The antibody covers a largely helical surface on the GntR-type helix-turn-helix domain of Bacillus subtilis YhcF, where a hydrophobic patch lies among charged side chains.

Target: KPIYLQIADQIFYRLVRKELLPGDKLPSVREMAIQTKVNPNTIQRTYSEMERLGIVETRRGQGTFIAEK

Starting Fv: VH: QVQLVQSGAEVKKPGSSVKVSCKASGGSFEDYTHHWVRQAPGQGLEWIGRILPALDLLNYNQKFKGRATITADKSTSTAYMELSSLRSEDTAVYYCARYPSVYDGDSDYWGQGTLVTVSS VL: QIQLTQSPSSLSASVGDRVTITCSASSSVFAVYWYQQKPGKAPKAWIYYTSDLESGVPSRFSGSGSGTDYTLTISSLQPEDFATYYCQQVYNGPITFGGGTKVEIK

Computed backbone of the complex, before any changes:
């Protein structure tokens, strides 16, 4: 399974378990890349794909957030 | 293989409402985001909104806020889009589309389309 | 919301021609998605995340771009490629599509 999908799975799993909640801010692309030891471009792709699915949203100048209900 | 089957064509009068259904078969339903997109005759694609049933996440194009209602019935694996206060400009083919879940990667699926004609 | 402007709106080309379609965003996005639509049919996902071809898409198709400027290229146009192509963005507000580019065979 591609790494960007593995990271997406973990975020989705935490949402299902309510460890992440609507409106929570995700780490920046840079922060997440450091935490996961993954290329920042891969993290950007992860966040972009999750936004396509409606799970997260990018707020310009503020970062990436779990989407509100 | 996943298949999305939409309800049949409808002819409506201005001011009325229409509710289009989209039944998913051949796979899981609630873990997938379901989008509604319309296309007026001879025109391009216009996004109406989406729902991710597992997380109860809804988003609407602001253009349709107040008129569009998107819902899902997990027990029948069916998504719905209701559009109220219909006008002649709402005449279009309405599509449901399912984006892949975080488990499946990059493929999407589209329903066959539902023609809604608004005329007096 | 982010507007996507496709150019040209239509084109006619011969079998074998190289065809390039552009998609310009009103502000920067991370990627665009391309759909192919034939008359009377639902759109099909064609190119994912700017450059990744969907399963079954011939290798003569390619996508590229960044920021505000994106392209879809057909290296050698075939008769089955006549269709309308739409770009899509999914960031920062409502999902929006370009106006479409209709590709016709001369």
């Amino acid at each position: 399974k591609p790494i960007y999908l593995q990271i997406a799975d973990q975020i989705f799993y935490r949402l299902v378990r309510k460890e992440l909640l609507p409106g929570d801010k995700l780490p920046s692309v840079r922060e997440m890349a450091i935490q996961t030891k993954v290329n920042p471009n891969t993290i950007q792709r992860t966040y972009s794909e999750m936004e396509r699915l409606g799970i997260v949203e990018t707020r310009r100048g503020q970062g990436t957030f779990i989407a509100e209900k | 293989q996943v298949q999305l089957v939409q309800s049949g064509a409808e002819v409506k009068k201005p001011g009325s409402s229409v509710k289009v259904s989209c039944k998913a078969s051949g796979g899981s339903f609630e873990d997938y985001t379901h989008h509604w997109v319309r296309q007026a005759p001879g025109q391009g694609l216009e996004w109406i909104g989406r729902i991710l049933p597992a997380l109860d996440l809804l988003n609407y194009n602001q253009k349709f806020k107040g008129r569009a209602t998107i819902t899902a019935d997990k027990s029948t694996s069916t998504a719905y889009m209701e559009l109220s206060s219909l006008r002649s400009e709402d005449t279009a083919v309405y599509y449901c589309a399912r984006y892949p879940s975080v488990y499946d990667g990059d493929s999407d699926y589209w329903g066959q389309g539902t023609l809604v004609t608004v005329s007096s | 919301q982010i507007q996507l402007t496709q150019s040209p709106s239509s084109l006619s080309a011969s079998v074998g021609d190289r065809v390039t379609i552009t998609c310009s965003a009103s502000s920067s996005v991370f990627a665009v998605y391309w759909y192919q639509q034939k008359p009377g049919k639902a759109p099909k996902a064609w190119i994912y995340y700017t450059s990744d071809l969907e399963s079954g898409v011939p290798s003569r198709f390619s996508g590229s771009g960044s920021g505000t400027d994106y392209t879809l290229t057909i290296s050698s146009l075939q008769p089955e490629d006549f269709a309308t192509y739409y770009c899509q963005q999914v960031y920062n507000g409502p999902i929006t599509f370009g106006g479409g580019t209709k590709v016709e065979i001369k």

Every structure and binding outcome described here comes from computational prediction rather than measurement. Numbering is sequential along each chain. Binder residues carry VH or VL, and unprefixed residues belong to the target.

Initially, VH loops cover the hydrophobic patch around Phe12, Leu53 and Ile55, while VL lies along the helix bearing Gln44, Arg45 and Ser48. Both chains meet at Arg52. This design is the first lead, and each variant is built on and compared with the current lead.

## Variant 1

Q: What does VH R50Y + VH Y103G + VL Y48N + VL N92D do?

A: It is predicted to weaken binding greatly. In the lead, VH Arg50 and VL Asn92 hydrogen-bond to Glu51, VH Tyr103 rests against Asp9 and Phe12, and VL Tyr48 grazes Arg45 and Arg52. The variant cannot be placed reliably, perhaps because several supports change together.

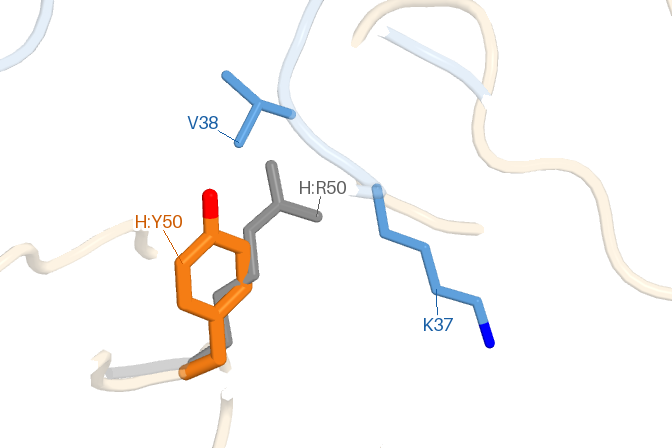
VH R50Y near Lys37 and Val38, with the old binder overlaid on the new pose (old side chain gray, new orange, target residues blue). Here and below, any dashes link polar atoms that lie close in one sampled model; the discussion ignores those that don't recur across predictions.

## Variant 2

Q: How does VL Y49H + VL N92S fare?

A: The predicted effect is negative. VL Tyr49 lies against Arg45 and Ser48, and VL Asn92 against Arg60. Smaller side chains may cover these less well, though the new pose is uncertain.

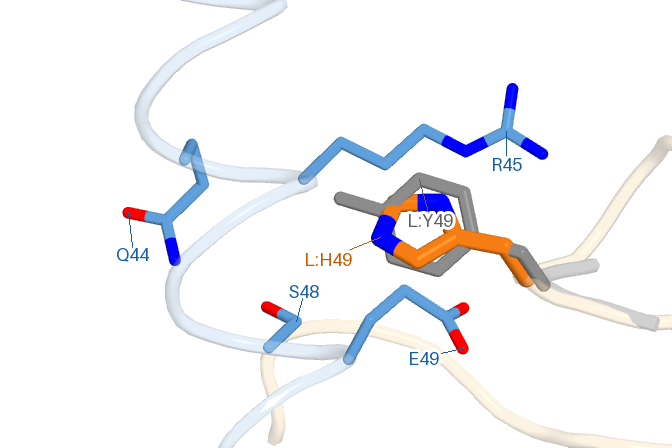
VL Y49H with Gln44, Arg45, Ser48 and Glu49.

## Variant 3

Q: What about VH L57H + VL S27Y + VL S28D + VL V29W?

A: This set is predicted to diminish binding. VH Leu57 originally touches Lys69, and the three VL residues border Arg60, which the VL Ser28 backbone hydrogen-bonds. Two added aromatics might distort that loop, but no dependable pose shows this.

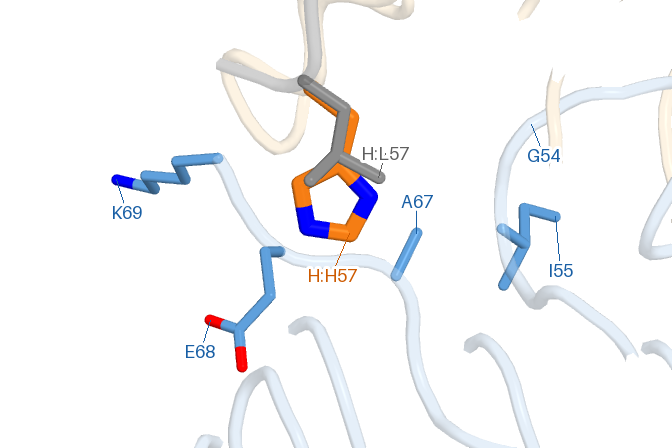
VH L57H with Gly54, Ala67 and Lys69.

## Variant 4

Q: What follows from VH Y103R alone?

A: It is predicted to strengthen binding and becomes the current lead. In CDR-H3, VH Arg103 keeps the tyrosine's packing against Asp9 and Phe12, adding a salt bridge to Asp9 and a backbone hydrogen bond to Lys1. Its long stem and positive tip seem to suit this pairing of a ring and an acid, outweighing lost VL contacts with Arg60.

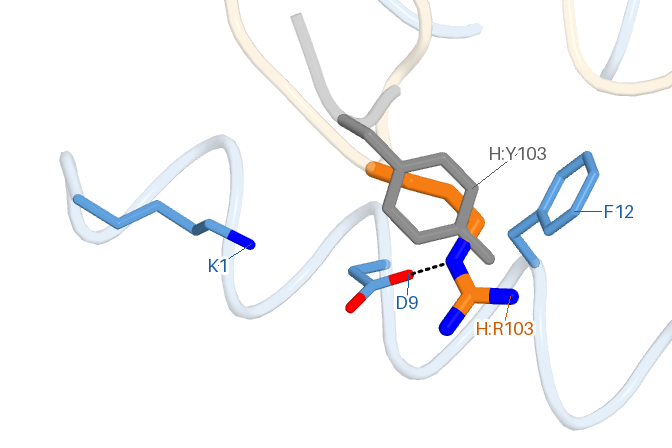
VH Y103R with Lys1, Asp9 and Phe12.

## Variant 5

Q: What happens with VH T33A + VH P100A + VH V102P + VH R103A?

A: The combination is predicted to be deleterious. VH Ala33 cannot hydrogen-bond to the Leu53 backbone as threonine does, and VH Ala100 stays peripheral. VH Pro102 meets Leu5 instead of Ala8 and Phe12, while VH Ala103 gives up Asp9 and Phe12. Any of these losses could contribute.

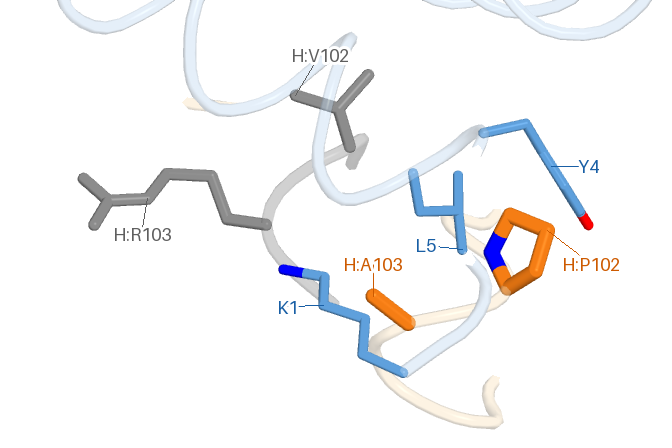
VH V102P + VH R103A near Lys1, Tyr4 and Leu5, with the old binder overlaid on the new pose.

## Variant 6

Q: How does VH R103T + VL F30D compare?

A: It is predicted to diminish binding sharply, and its pose is unreliable. Threonine cannot form the Asp9 salt bridge, and aspartate lacks the ring that VL Phe30 lays against Gln44. Both may matter.

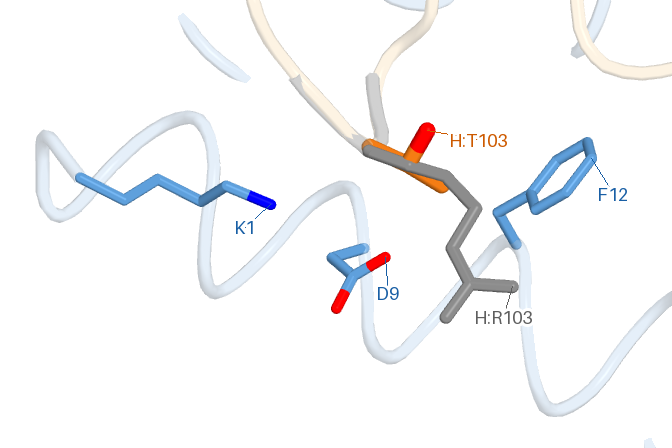
VH R103T with Lys1, Asp9 and Phe12.

## Variant 7

Q: What comes of VH D31Y + VH A54F + VH L57A + VL F30G?

A: The predicted effect is strongly negative. In the lead, VH Asp31 contacts Phe12, while VH Ala54 and VH Leu57 only brush the target. Losing the VL Phe30 ring beside Gln44 is one plausible cause, but the new contacts are unknown.

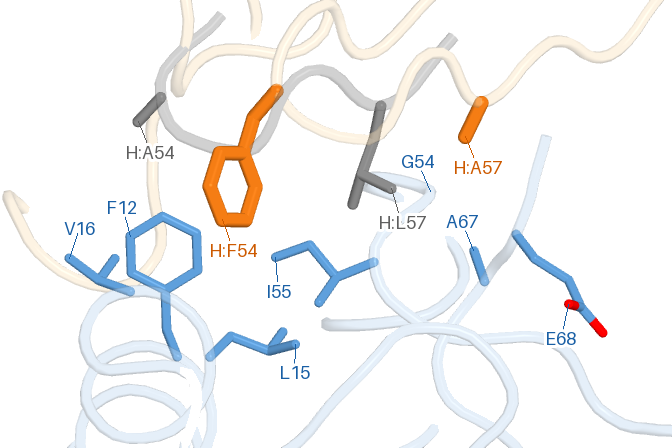
VH L57A + VH A54F with Phe12, Val16, Ile55 and Ala67.

## Variant 8

Q: What does VH V102P do by itself?

A: Its predicted effect is probably negative. Proline retains valine's contacts with Ala8 and Phe12 and adds Leu53 and Ile55, while contacts elsewhere come and go. These changes do not clearly explain the result; proline may constrain the loop unfavorably.

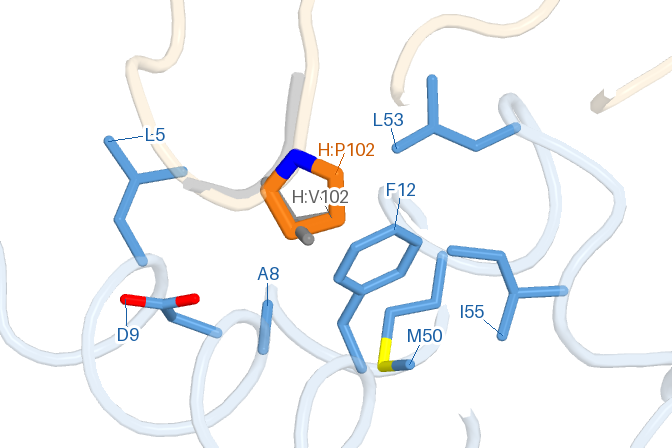
VH V102P with Ala8, Phe12, Leu53 and Ile55.

## Variant 9

Q: What about VH D31Y + VH L57S?

A: The pair is predicted to be neutral and is not kept. VH Tyr31 contacts Phe12 as aspartate does, and VH Ser57 replaces leucine's glancing contacts with a hydrogen bond to the Gly54 backbone. Losses elsewhere, including VH Leu52 against Ile55, may offset this.

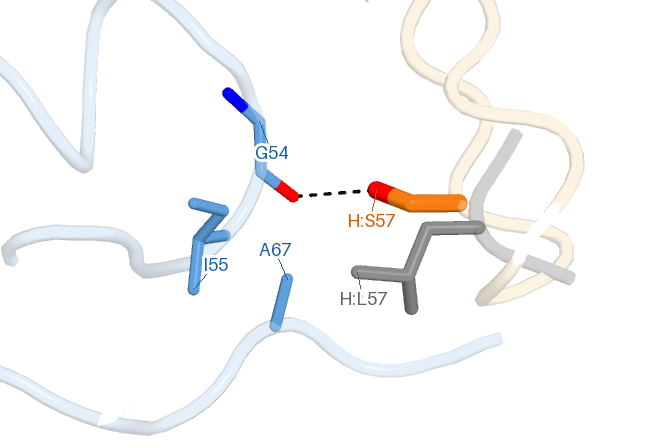
VH L57S with Gly54, Ile55 and Ala67.

## Variant 10

Q: How does VH R50D + VL Y33Q fare?

A: It is predicted to be highly deleterious. VH Arg50 hydrogen-bonds to the backbone of Glu51 and Arg52, while VL Tyr33 bonds to Glu49 and flanks Arg52. No trustworthy pose emerges, but aspartate cannot donate those bonds and glutamine offers no aromatic face.

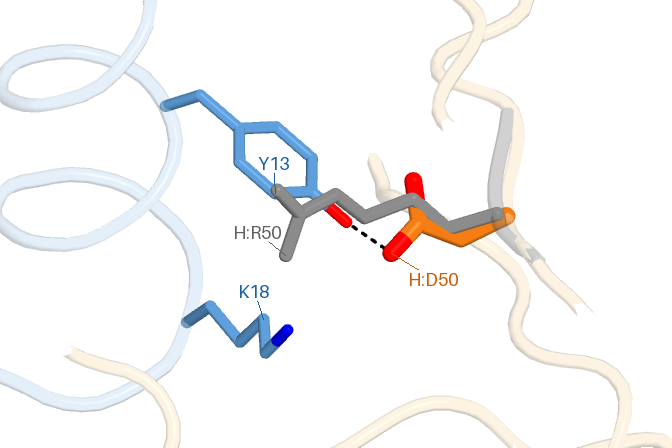
VH R50D near Tyr13 and Lys18, with the old binder overlaid on the new pose.

## Variant 11

Q: What is the effect of VH R103L?

A: This single substitution is predicted to weaken binding greatly, leaving the pose unresolved. Leucine offers Asp9 no polar partner, unlike arginine or the original tyrosine, which suggests that hydrophobic bulk beside Phe12 is not enough here.

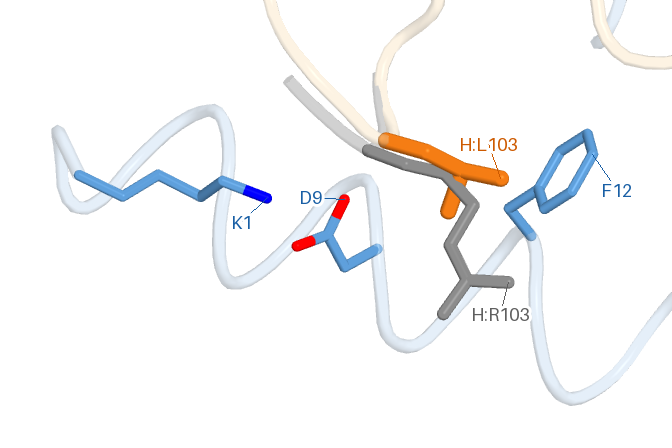
VH R103L with Lys1, Asp9 and Phe12.

## Variant 12

Q: What happens with VH D31Y + VL F30G?

A: A large negative effect is predicted, with no reliable pose. The original residues touch Phe12 and Gln44, respectively. Since VH D31Y is tolerated in variant 9, removing the VL Phe30 ring is the likelier cause.

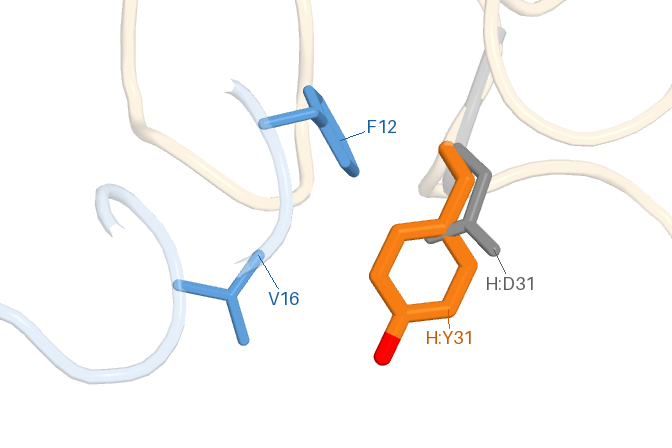
VH D31Y with Phe12 and Val16.

## Variant 13

Q: How does VH V102I + VL I95Q compare?

A: It is predicted to leave binding about unchanged, so the lead stands. VH Ile102 keeps Ala8 but trades Phe12 for Leu5, Met50 and Leu53. VL Gln95 gains a hydrogen bond to the Arg52 backbone as VL Tyr35 loses its bond to that residue. The exchanges appear to cancel.

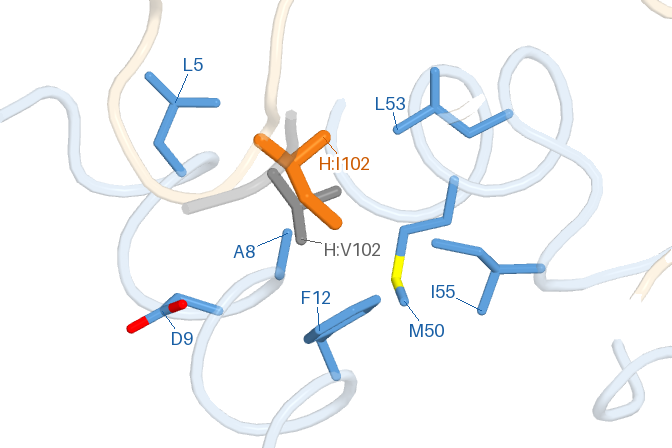
VH V102I with Leu5, Ala8, Phe12, Met50 and Leu53.

## Variant 14

Q: What comes of VH G105F + VL P94L?

A: The pair is predicted to boost binding, and both substitutions enter the current lead. VH Phe105 packs against Leu5, which glycine scarcely reaches, and VL Gln88 gains a hydrogen bond to Arg52. Covering Leu5 is a plausible benefit. VL position 94 makes no lasting target contact before or after, although it could act indirectly.

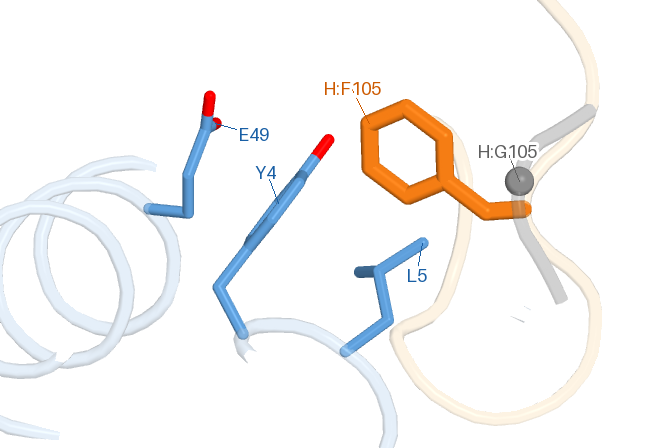
VH G105F with Tyr4, Leu5 and Glu49.

## Variant 15

Q: What does VH L55I + VH N59Y + VH S101F + VL G93Y do?

A: It is predicted to diminish binding severely. In the lead, VH Leu55 covers Phe12, Leu15 and Val16, VH Asn59 hydrogen-bonds to Glu57, VH Ser101 skims Leu53, and the VL Gly93 backbone bonds to Glu51. Three new rings may crowd the interface, though the pose is too uncertain to tell.

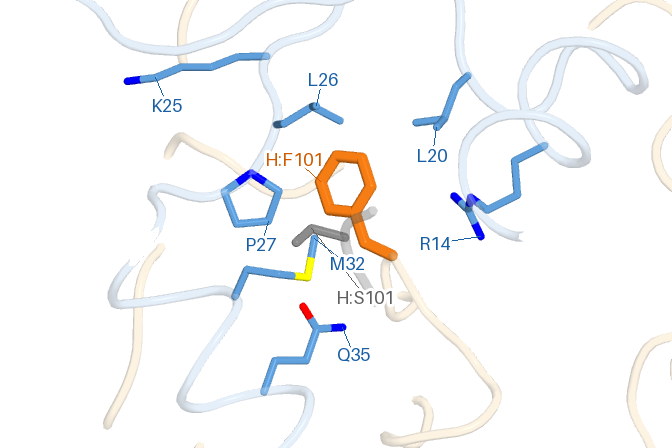
VH S101F near Leu20, Leu26, Pro27 and Met32, with the old binder overlaid on the new pose.

## Variant 16

Q: What about VH V102N + VL F30L + VL Q88Y + VL I95Q?

A: The predicted effect is strongly negative. VH Asn102 hydrogen-bonds to Ala8 and Asp9 but leaves Phe12, and VL Leu30 meets Ser48 instead of Gln44. VL Tyr88 still bonds to Arg52, while VL Gln95 has no stable contact. The Asp9 salt bridge and the VL Tyr35 bond to Arg52 disappear, so the new polar contacts may displace more valuable ones.

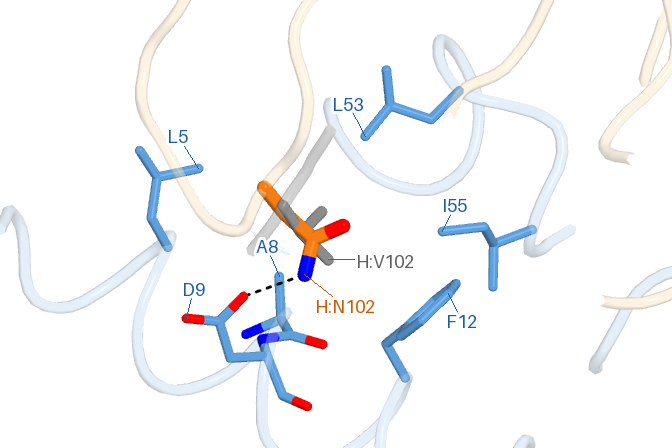
VH V102N with Ala8, Asp9, Phe12 and Leu53.

## Variant 17

Q: How does VH D31Y + VH R103K + VL F30I + VL I95L fare?

A: It is predicted to weaken binding, though with some doubt. VH Tyr31 and VL Ile30 preserve contact with Phe12 and Gln44, respectively, while VL Leu95 loses a faint touch on Arg52. VH Lys103 keeps Phe12 but loses Asp9, hinting that charge alone does not replace arginine's reach and shape.

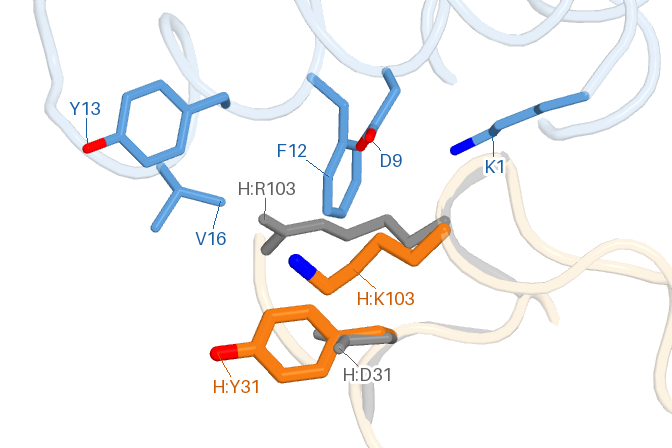
VH R103K + VH D31Y with Asp9, Phe12 and Val16.

## Variant 18

Q: What happens with VH D31Y + VH A54L + VH L57S + VL N92G?

A: The set is predicted to be beneficial and becomes the current lead. VH Leu54 reaches Phe12, where alanine has no stable contact, and joins VH Tyr31 there as VH Leu55 releases Phe12 and Val16. VH Ser57 exchanges packing against Ala67 for a hydrogen bond to the Glu68 backbone, and VL Gly92 preserves the backbone bond to Glu51. Variant 9's neutral result points toward VH A54L or VL N92G, but neither is isolated.

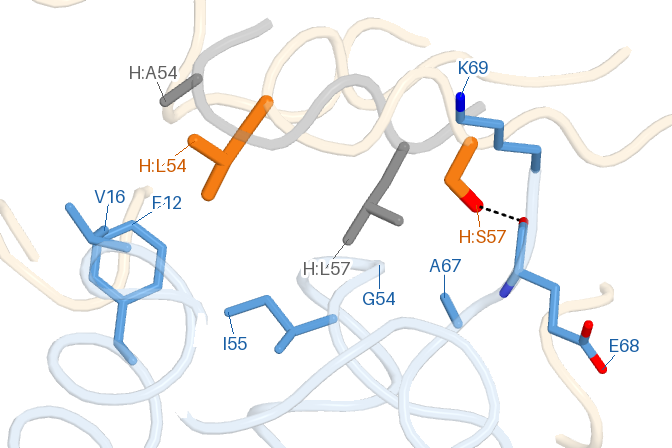
VH L57S + VH A54L with Phe12, Val16, Ala67 and Glu68.

## The resulting design

Variant 18 is the best overall and is predicted to bind far more strongly than the start. It carries VH D31Y + VH A54L + VH L57S + VH Y103R + VH G105F + VL N92G + VL P94L.

Final Fv: VH: QVQLVQSGAEVKKPGSSVKVSCKASGGSFEYYTHHWVRQAPGQGLEWIGRILPLLDSLNYNQKFKGRATITADKSTSTAYMELSSLRSEDTAVYYCARYPSVRDFDSDYWGQGTLVTVSS VL: QIQLTQSPSSLSASVGDRVTITCSASSSVFAVYWYQQKPGKAPKAWIYYTSDLESGVPSRFSGSGSGTDYTLTISSLQPEDFATYYCQQVYGGLITFGGGTKVEIK

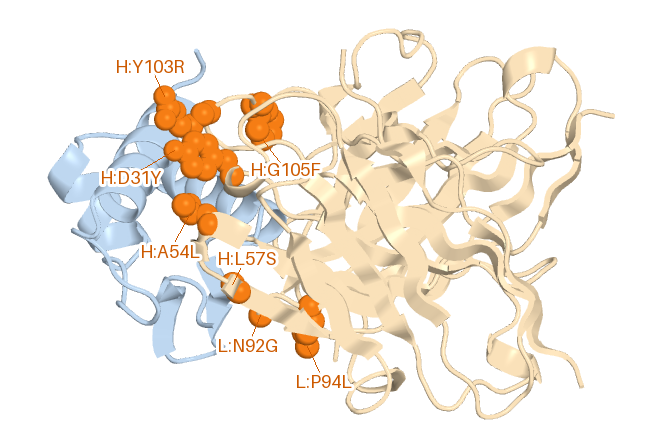
The whole final complex, target pale blue and binder pale orange, with side chains that differ from the start as orange spheres.

## What this target wants

The predictions favor nonpolar coverage of the hydrophobic patch: VH Val102 and VH Leu54 against Phe12, and VH Phe105 against Leu5 and Leu53. At VH position 103, beside Asp9 and Phe12, they favor arginine. This is the only gain traced to one substitution, although its salt bridge is absent from the final model.

On the polar side, favored designs keep VL Phe30 against Gln44 and enclose Arg52 with VH Tyr99, VH Asp108, VL Tyr33, VL Tyr35 and VL Gln88. They also retain the hydrogen-bond donors VH Thr33 and VH Arg50 facing the target backbone. Support for these positions comes from modelled contacts and combined substitutions, so it is less direct.

The predictions argue against leucine at VH 103, glycine at VL 30 and probably proline at VH 102. More tentatively, they disfavor reversing the charge at VH 50, placing asparagine at VH 102, or adding several bulky rings to the contact loops at once.